Tuning a minibinder against a bacterial heme-binding protein

The surface this binder covers is a patch of helices and loops on a bacterial heme-binding protein, where aliphatic and aromatic side chains mix with polar groups. The binder has 85 residues and meets the patch mainly through its second and third helices.

The target sequence is: MYQTYHLSHADALLIINTIRQELERDQKGAAIAVTDAHGELLAFLRTDGCKLPSVTIAINKAFTAAREQKESKTIGQSSLERPFPMTNFGDLRYTAWGGGVPICYQGNVIGAVGVSGLPEEEDMVYAQNGVNALNLDAK

The starting binder is: NRFRREVLDVLRRVYEFAEEYGGEEYYIKEIVADFEWHGREGLKAAEKGLLSAREAERFLRALREQFEYWADLIRLYAEEERHHH

Modelled complex:
Amino acid sequence: MYQTYHLSHADALLIINTIRQELERDQKGAAIAVTDAHGELLAFLRTDGCKLPSVTIAINKAFTAAREQKESKTIGQSSLERPFPMTNFGDLRYTAWGGGVPICYQGNVIGAVGVSGLPEEEDMVYAQNGVNALNLDAK
Amino acid sequence: NRFRREVLDVLRRVYEFAEEYGGEEYYIKEIVADFEWHGREGLKAAEKGLLSAREAERFLRALREQFEYWADLIRLYAEEERHHH
């Protein structure tokens, strides 16, 4: 048996609030999801101006980044390199669209952030800014 | 070959739905791209002989159910927008 680090609800709220503040500053709306290492939801916020379908999409992006342990955008490339694609398990929550970002600490993924409602590049930047707000060391 | 035809039929319905509900919204693009990706991966797996008949049927059921979910959700959103007019 071994000990592991876990993302706290306080960490999740800091991520949510950081991204919310940046979205409000930019006068934009989005859905923000934060998951644990298993891709299970810890916190969620839909800011004003976010379209309703982005709610599920943001959750799926965070789920994908947590379960695959990498940015959701890169899943399509990994699928080309694998002999058996992930979608063959029938879990359509997996997405190849960018905006899901893993939270890494000491070489382990401890959670993920998903942002949806904006152009792909903006979703990715907001998600990464949320992760950066934790000020985690790579070690 | 029935599996391929049925997957492509779902994708056709996704494209038709997206066009009807204003295909320039970012969430529409994301949804369409995900269906395309899942569809292509399912067809690739079947072509490689990696899907049993049971697995293929489960995949098709999941794909159809996911489309109905998104279609219902987007229709709900469209009704909400009309109430804000």

All structures and outcomes here are computed predictions, untested by experiment. Each variant is made from and compared with the incumbent, the best design so far. Mutated positions always belong to the binder.

What follows from Y to V at position 26 with L to Y at position 51? Y26, on helix 2, rests against target L118 and P119, while loop residue L51 has no stable contact. The variant underperforms in silico. V26 keeps only target L118 and Y51 finds no partner, so shorter reach at 26 may be the cost, though the mutations are not separated.

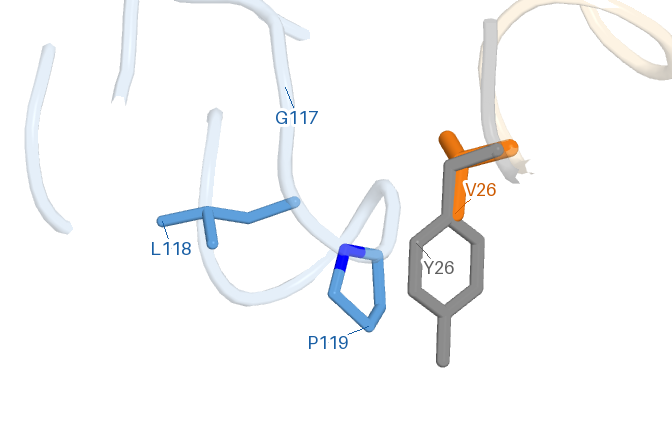
Y to V at position 26 beside target G117, L118 and P119, with the old side chain gray, the new one orange and target residues blue. Here and below, any dashes link polar atoms that lie close in one sampled model; the discussion ignores those that don't recur across predictions.

What about E to R at position 25 with L to M at position 76? Loop residue E25 grazes target K51, and L76 on helix 3 makes no lasting contact. This is a predicted loss. Neither new residue engages the target, and replacing a negative charge with a positive one near a lysine is a plausible cause.

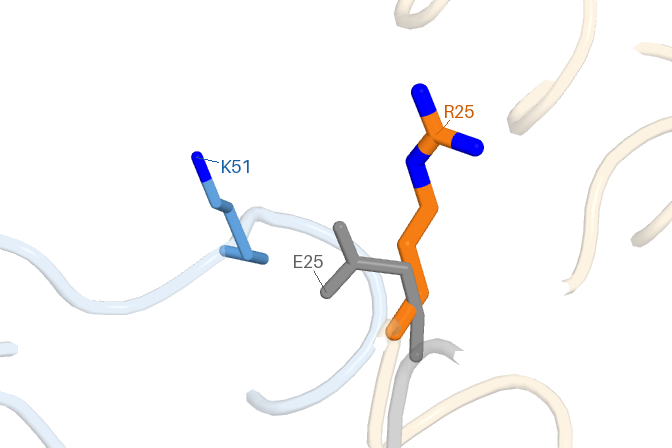
E to R at position 25, with target K51.

Binder K44, on helix 2, only brushes target S79 and L80. Does K to E at position 44 matter? It is predicted to be harmful. E44 still brushes target L80, and elsewhere binder Y77 loses its hydrogen bond to target K51. The local contacts do not explain the result.

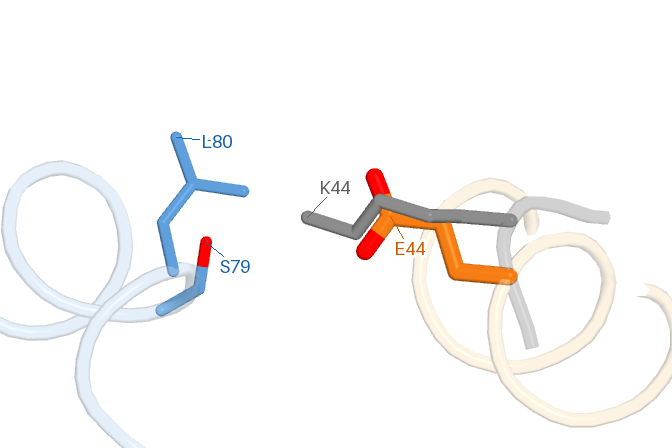
K to E at position 44, with target S79 and L80.

How does H to I at position 38 fare alongside L to Q at position 51? H38, on helix 2, lies against target L92 and Y94 and hydrogen bonds to the latter's backbone, while L51 has no regular partner. The pair is predicted to be severely damaging. The binder cannot be placed reliably, leaving no new contacts to read. An isoleucine side chain cannot make histidine's hydrogen bond, which may contribute.

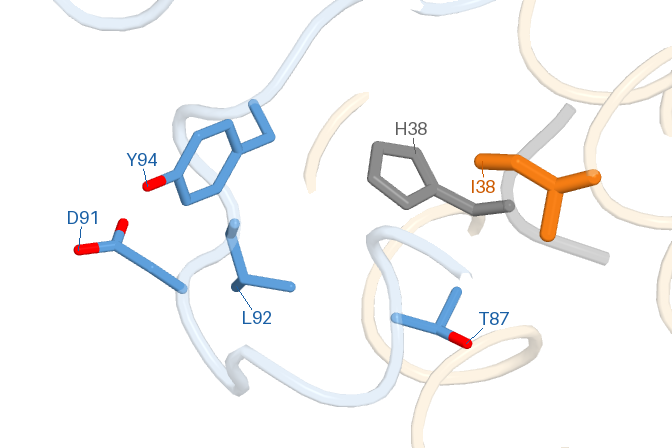
H to I at position 38, with target T87, D91, L92 and Y94.

What happens with A to P at position 33 and Y to L at position 69? A33, on helix 2, touches target W97, and Y69, on helix 3, contacts and hydrogen bonds to target T56. A large predicted loss results, with no trustworthy bound arrangement. Proline tends to disrupt helices and leucine lacks tyrosine's hydroxyl, so either could be responsible.

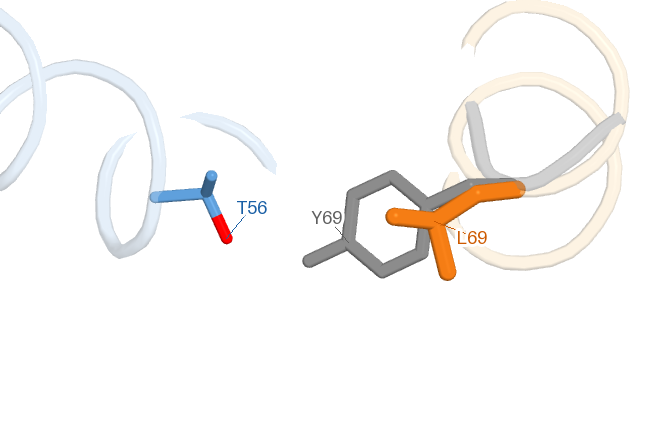
Y to L at position 69 near target T56, with the variant overlaid on the earlier design's pose.

Binder E41, on helix 2, hydrogen bonds to target S79, and binder A62, on helix 3, touches target L92. What comes of E to L at position 41 with A to W at position 62? The variant is predicted to bind more weakly. L41 meets target S79 and F84, and W62 spreads over target G90, D91 and L92. Polar links appear elsewhere, but binder L63 slips from target L92. The added contact may not repay the lost hydrogen bond or the room tryptophan needs.

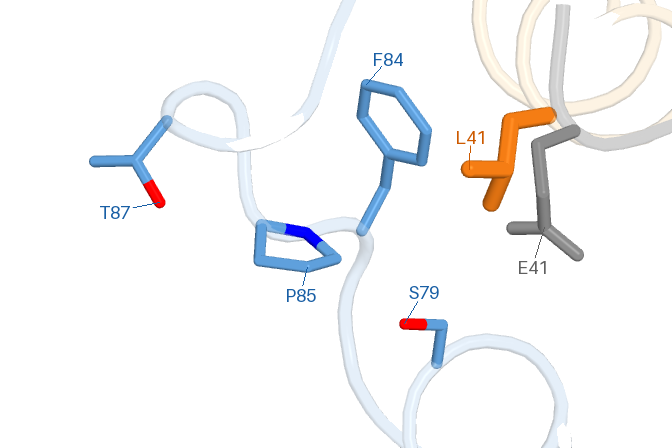
E to L at position 41, with target S79, F84, P85 and T87.

What does L to K at position 63 do, given that this helix 3 leucine leans on target L92? It is predicted to be tolerated, and the incumbent stays. K63 keeps the contact, probably through its hydrocarbon stem. Elsewhere, gains at target P85 and M86 may offset losses at target I57, T95 and A96.

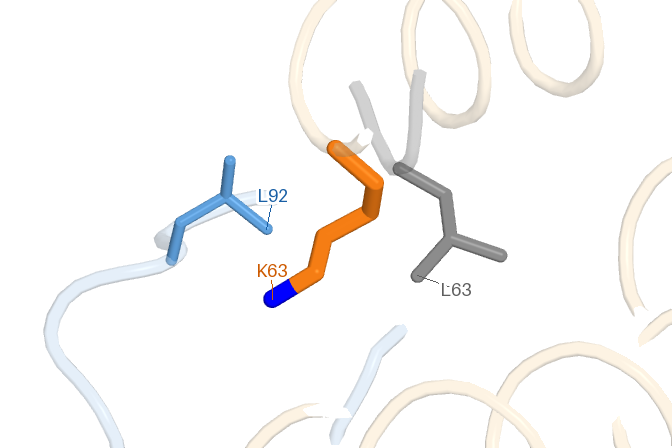
L to K at position 63, with target L92.

Binder W70, on helix 3, covers target P53, T56 and I57. How does W to V at position 70 compare? It underperforms in silico. V70 has no stable contact, and binder Y77 loses target L52. Valine is hydrophobic but seems too short to reach this target helix.

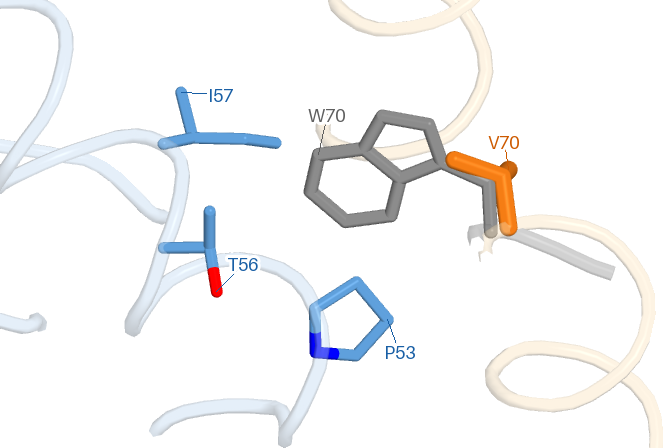
W to V at position 70, with target P53, T56 and I57.

What about Y to Q at position 77? This helix 3 tyrosine lies against target K51, L52 and P53 and hydrogen bonds to the lysine. The result is a large predicted gain, and the variant becomes the incumbent. Q77 still touches target K51 and P53 and now hydrogen bonds to the backbone of target L52. Binder E25 and E81 form salt bridges with target K51, while binder L63 loosens from target L92. The slimmer amide may satisfy the backbone while letting the lysine reach its acidic partners.

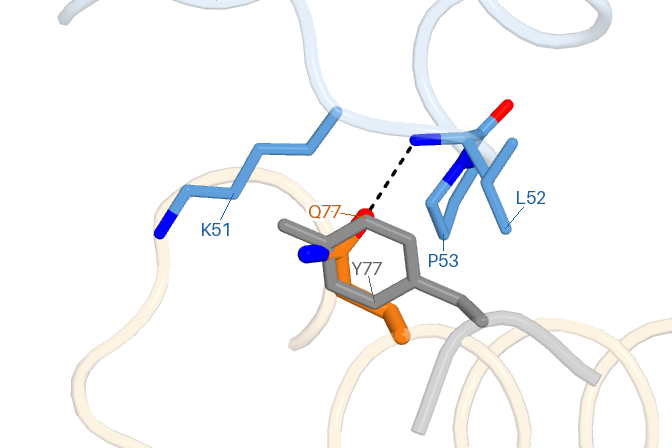
Y to Q at position 77, with target K51, L52 and P53.

With binder L63 now just skimming target L92, what does L to Y at position 63 bring? It is predicted to be harmless but no improvement, and is not kept. Y63 makes the same faint contact, and binder E41 picks up target F84. Since leucine, lysine and tyrosine fare alike, the position appears permissive.

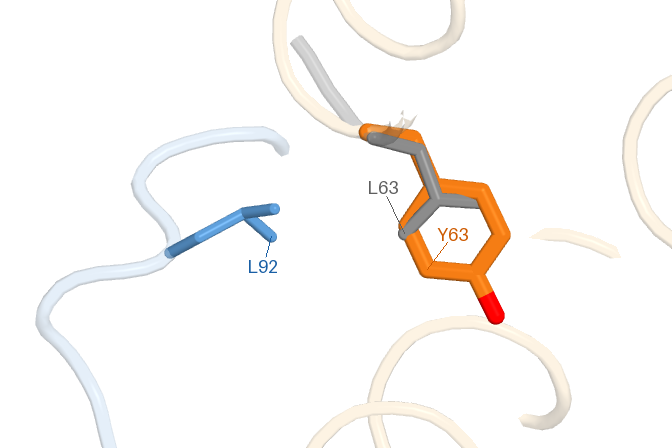
L to Y at position 63, with target L92.

How do Y to E at position 26 and K to R at position 44 work together? Y26 contacts target L118 and P119, and K44 now has no stable partner. The prediction is essentially unchanged, so the incumbent stands. E26 retains tyrosine's partners, and R44 hydrogen bonds to the backbone of target S79. Reach may matter more than aromaticity at 26, though the mutations could be offsetting each other.

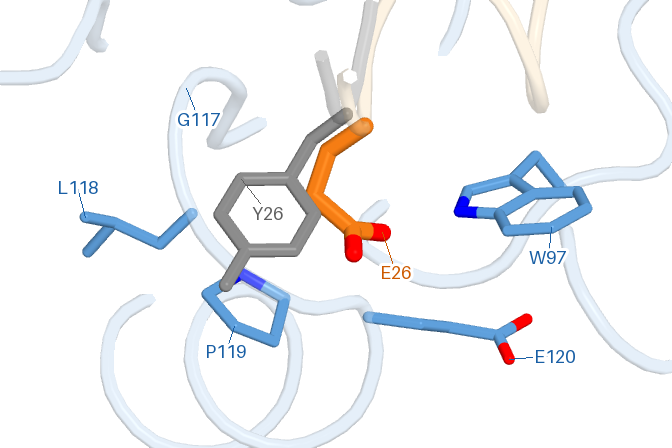
Y to E at position 26, with target W97, L118, P119 and E120.

What is the effect of D to N at position 34 with F to L at position 59? D34, on helix 2, touches target T95 and hydrogen bonds to it and to the backbone of target A96. F59, on helix 3, sits against target F89 and G90. The pair is predicted to be advantageous, and both mutations carry forward. N34 keeps target T95 and bonds to the backbone of target L92 and Y94, while L59 only grazes the old partners. Binder F35, E41 and A45 gain target L92, F84 and F89, respectively. Unlike aspartate, asparagine can donate side-chain hydrogen bonds to backbone carbonyls, and a smaller residue at 59 may let helix 2 settle closer. Neither mutation can be credited alone.

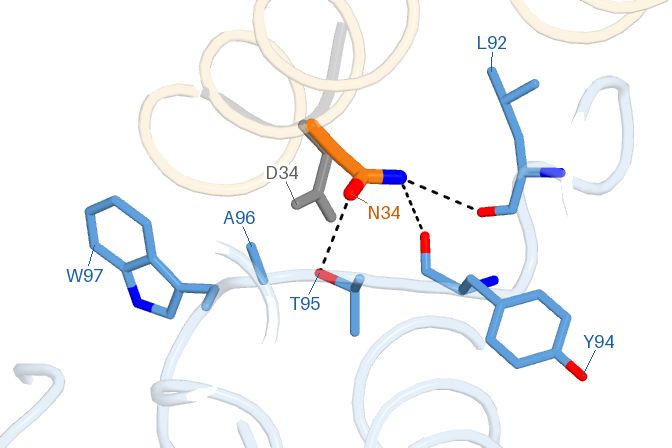
D to N at position 34, with target L92, Y94, T95, A96 and W97.

Binder E30, on helix 2, contacts target I57 and W97, forms a salt bridge with target K61, hydrogen bonds to target W97 and S116, and lies near target D123. What does V in its place, E to V at position 30, do? The variant is predicted to bind more tightly and becomes the incumbent. V30 keeps target I57 and W97 without the polar links. Binder L73 gains target L52, while some contacts with target T95 and F84 lapse. Removing a partly buried charge near another acid probably outweighs the lost bonds.

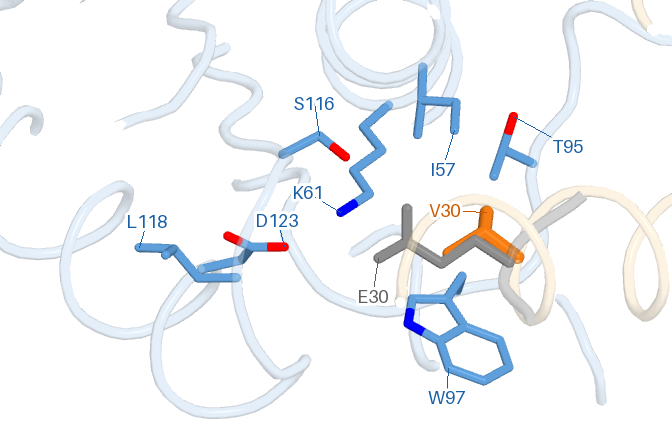
E to V at position 30, with target I57, K61, W97, S116 and D123.

What of W to M at position 37 with W to L at position 70? W37, on helix 2, nestles among target I75, F84, Y94 and A96, and W70 covers target P53, T56 and I57. The variant underperforms by a wide margin in silico. M37 loses target Y94, as does binder N34, and L70 has no stable contact. Shrinking both rings likely weakens the packing of both helices, in unknown shares.

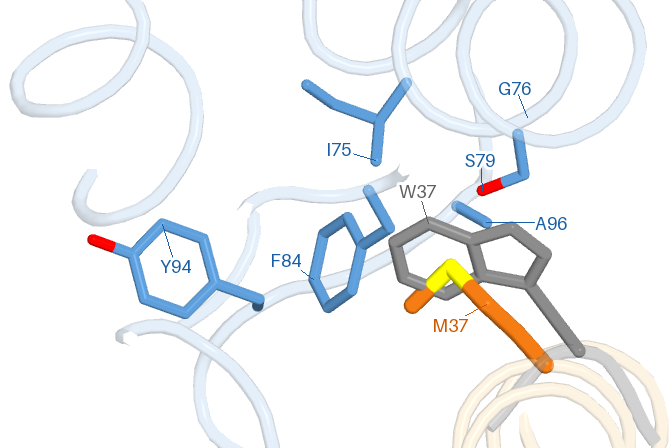
W to M at position 37, with target I75, F84, Y94 and A96.

How does Y to I at position 69 fare, where tyrosine touches and hydrogen bonds to target T56? It is predicted to be harmful. I69 makes no lasting contact and binder L73 leaves target L52, although binder N34 regains its bond to target T95. Tyrosine's length, its hydroxyl or both seem to matter, consistent with the earlier leucine variant.

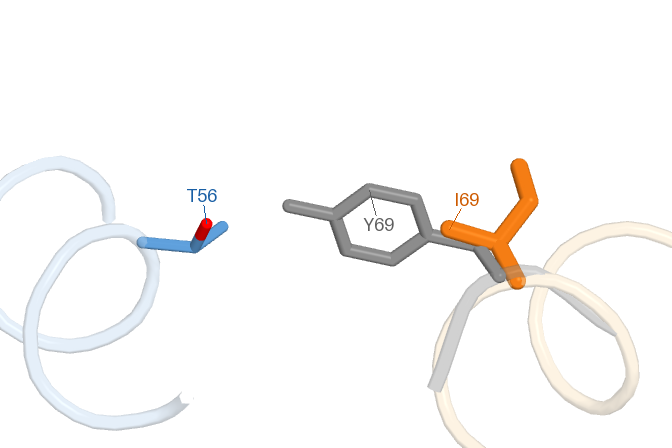
Y to I at position 69, with target T56.

Binder E80, on helix 3, has no regular target partner. Does E to F at position 80 change anything? The variant is level with the incumbent in silico and is not kept. Binder L76 picks up target L52, but F80 remains unengaged, so it probably lies outside the interface.

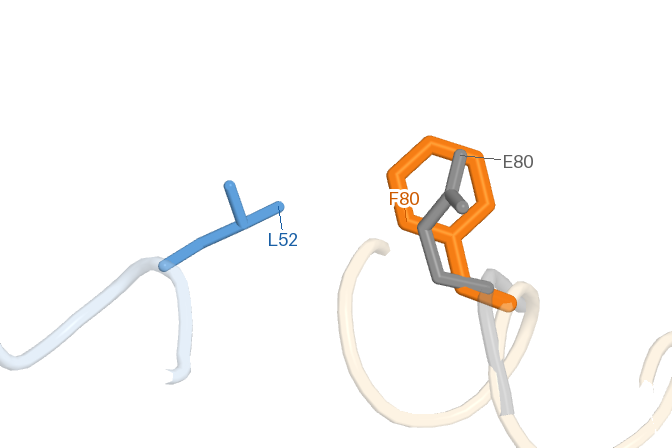
E to F at position 80, with target L52.

What happens with W to M at position 70, where the ring spans target P53, T56 and I57? This is a predicted loss. M70 reaches only target I57, and binder F35, W37 and L73 lose target L92, Y94 and L52, respectively. Like valine and leucine, methionine apparently cannot replace the broad indole face.

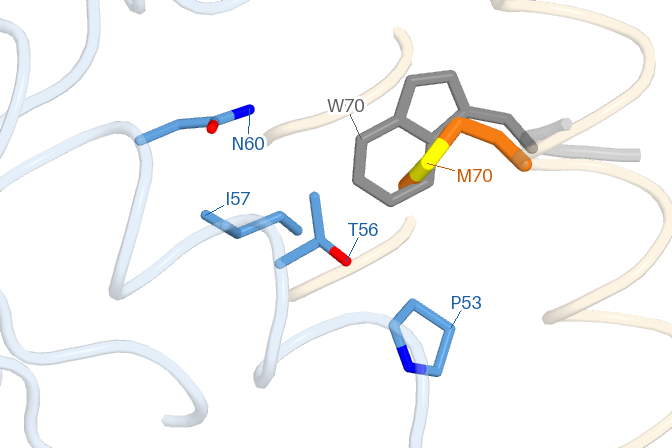
W to M at position 70, with target P53, T56, I57 and N60.

The best design overall carries Y to Q at position 77, D to N at position 34, F to L at position 59 and E to V at position 30. It far outperforms the start in silico, with a confidently predicted interface.

Its sequence is: NRFRREVLDVLRRVYEFAEEYGGEEYYIKVIVANFEWHGREGLKAAEKGLLSAREAERLLRALREQFEYWADLIRLQAEEERHHH

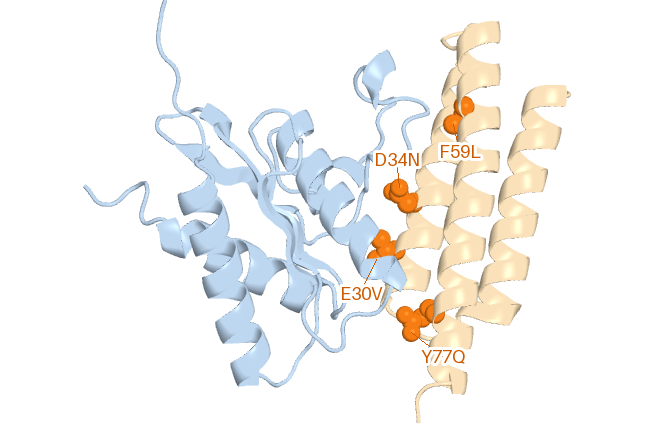
The final complex, with the target pale blue, the binder pale orange and side chains that differ from the start as orange spheres.

On binder helix 2, the predictions favor a small hydrophobic residue at 30 against target I57 and W97. Less certainly, since the evidence comes from paired mutations, they favor an amide at 34 and histidine at 38 for the backbone around target Y94, tryptophan at 37, and enough reach at 26 to meet target P119.

On helix 3, they favor tyrosine at 69 for target T56, tryptophan at 70 across target P53, T56 and I57, and glutamine at 77 for the backbone of target L52, with binder acids at 25 and 81 around target K51. Positions 63 and 80 appear tolerant. The predictions argue against aliphatic replacements at 69 and 70, glutamate at 30 or 44, and, more tentatively, a positive charge at 25 or proline at 33.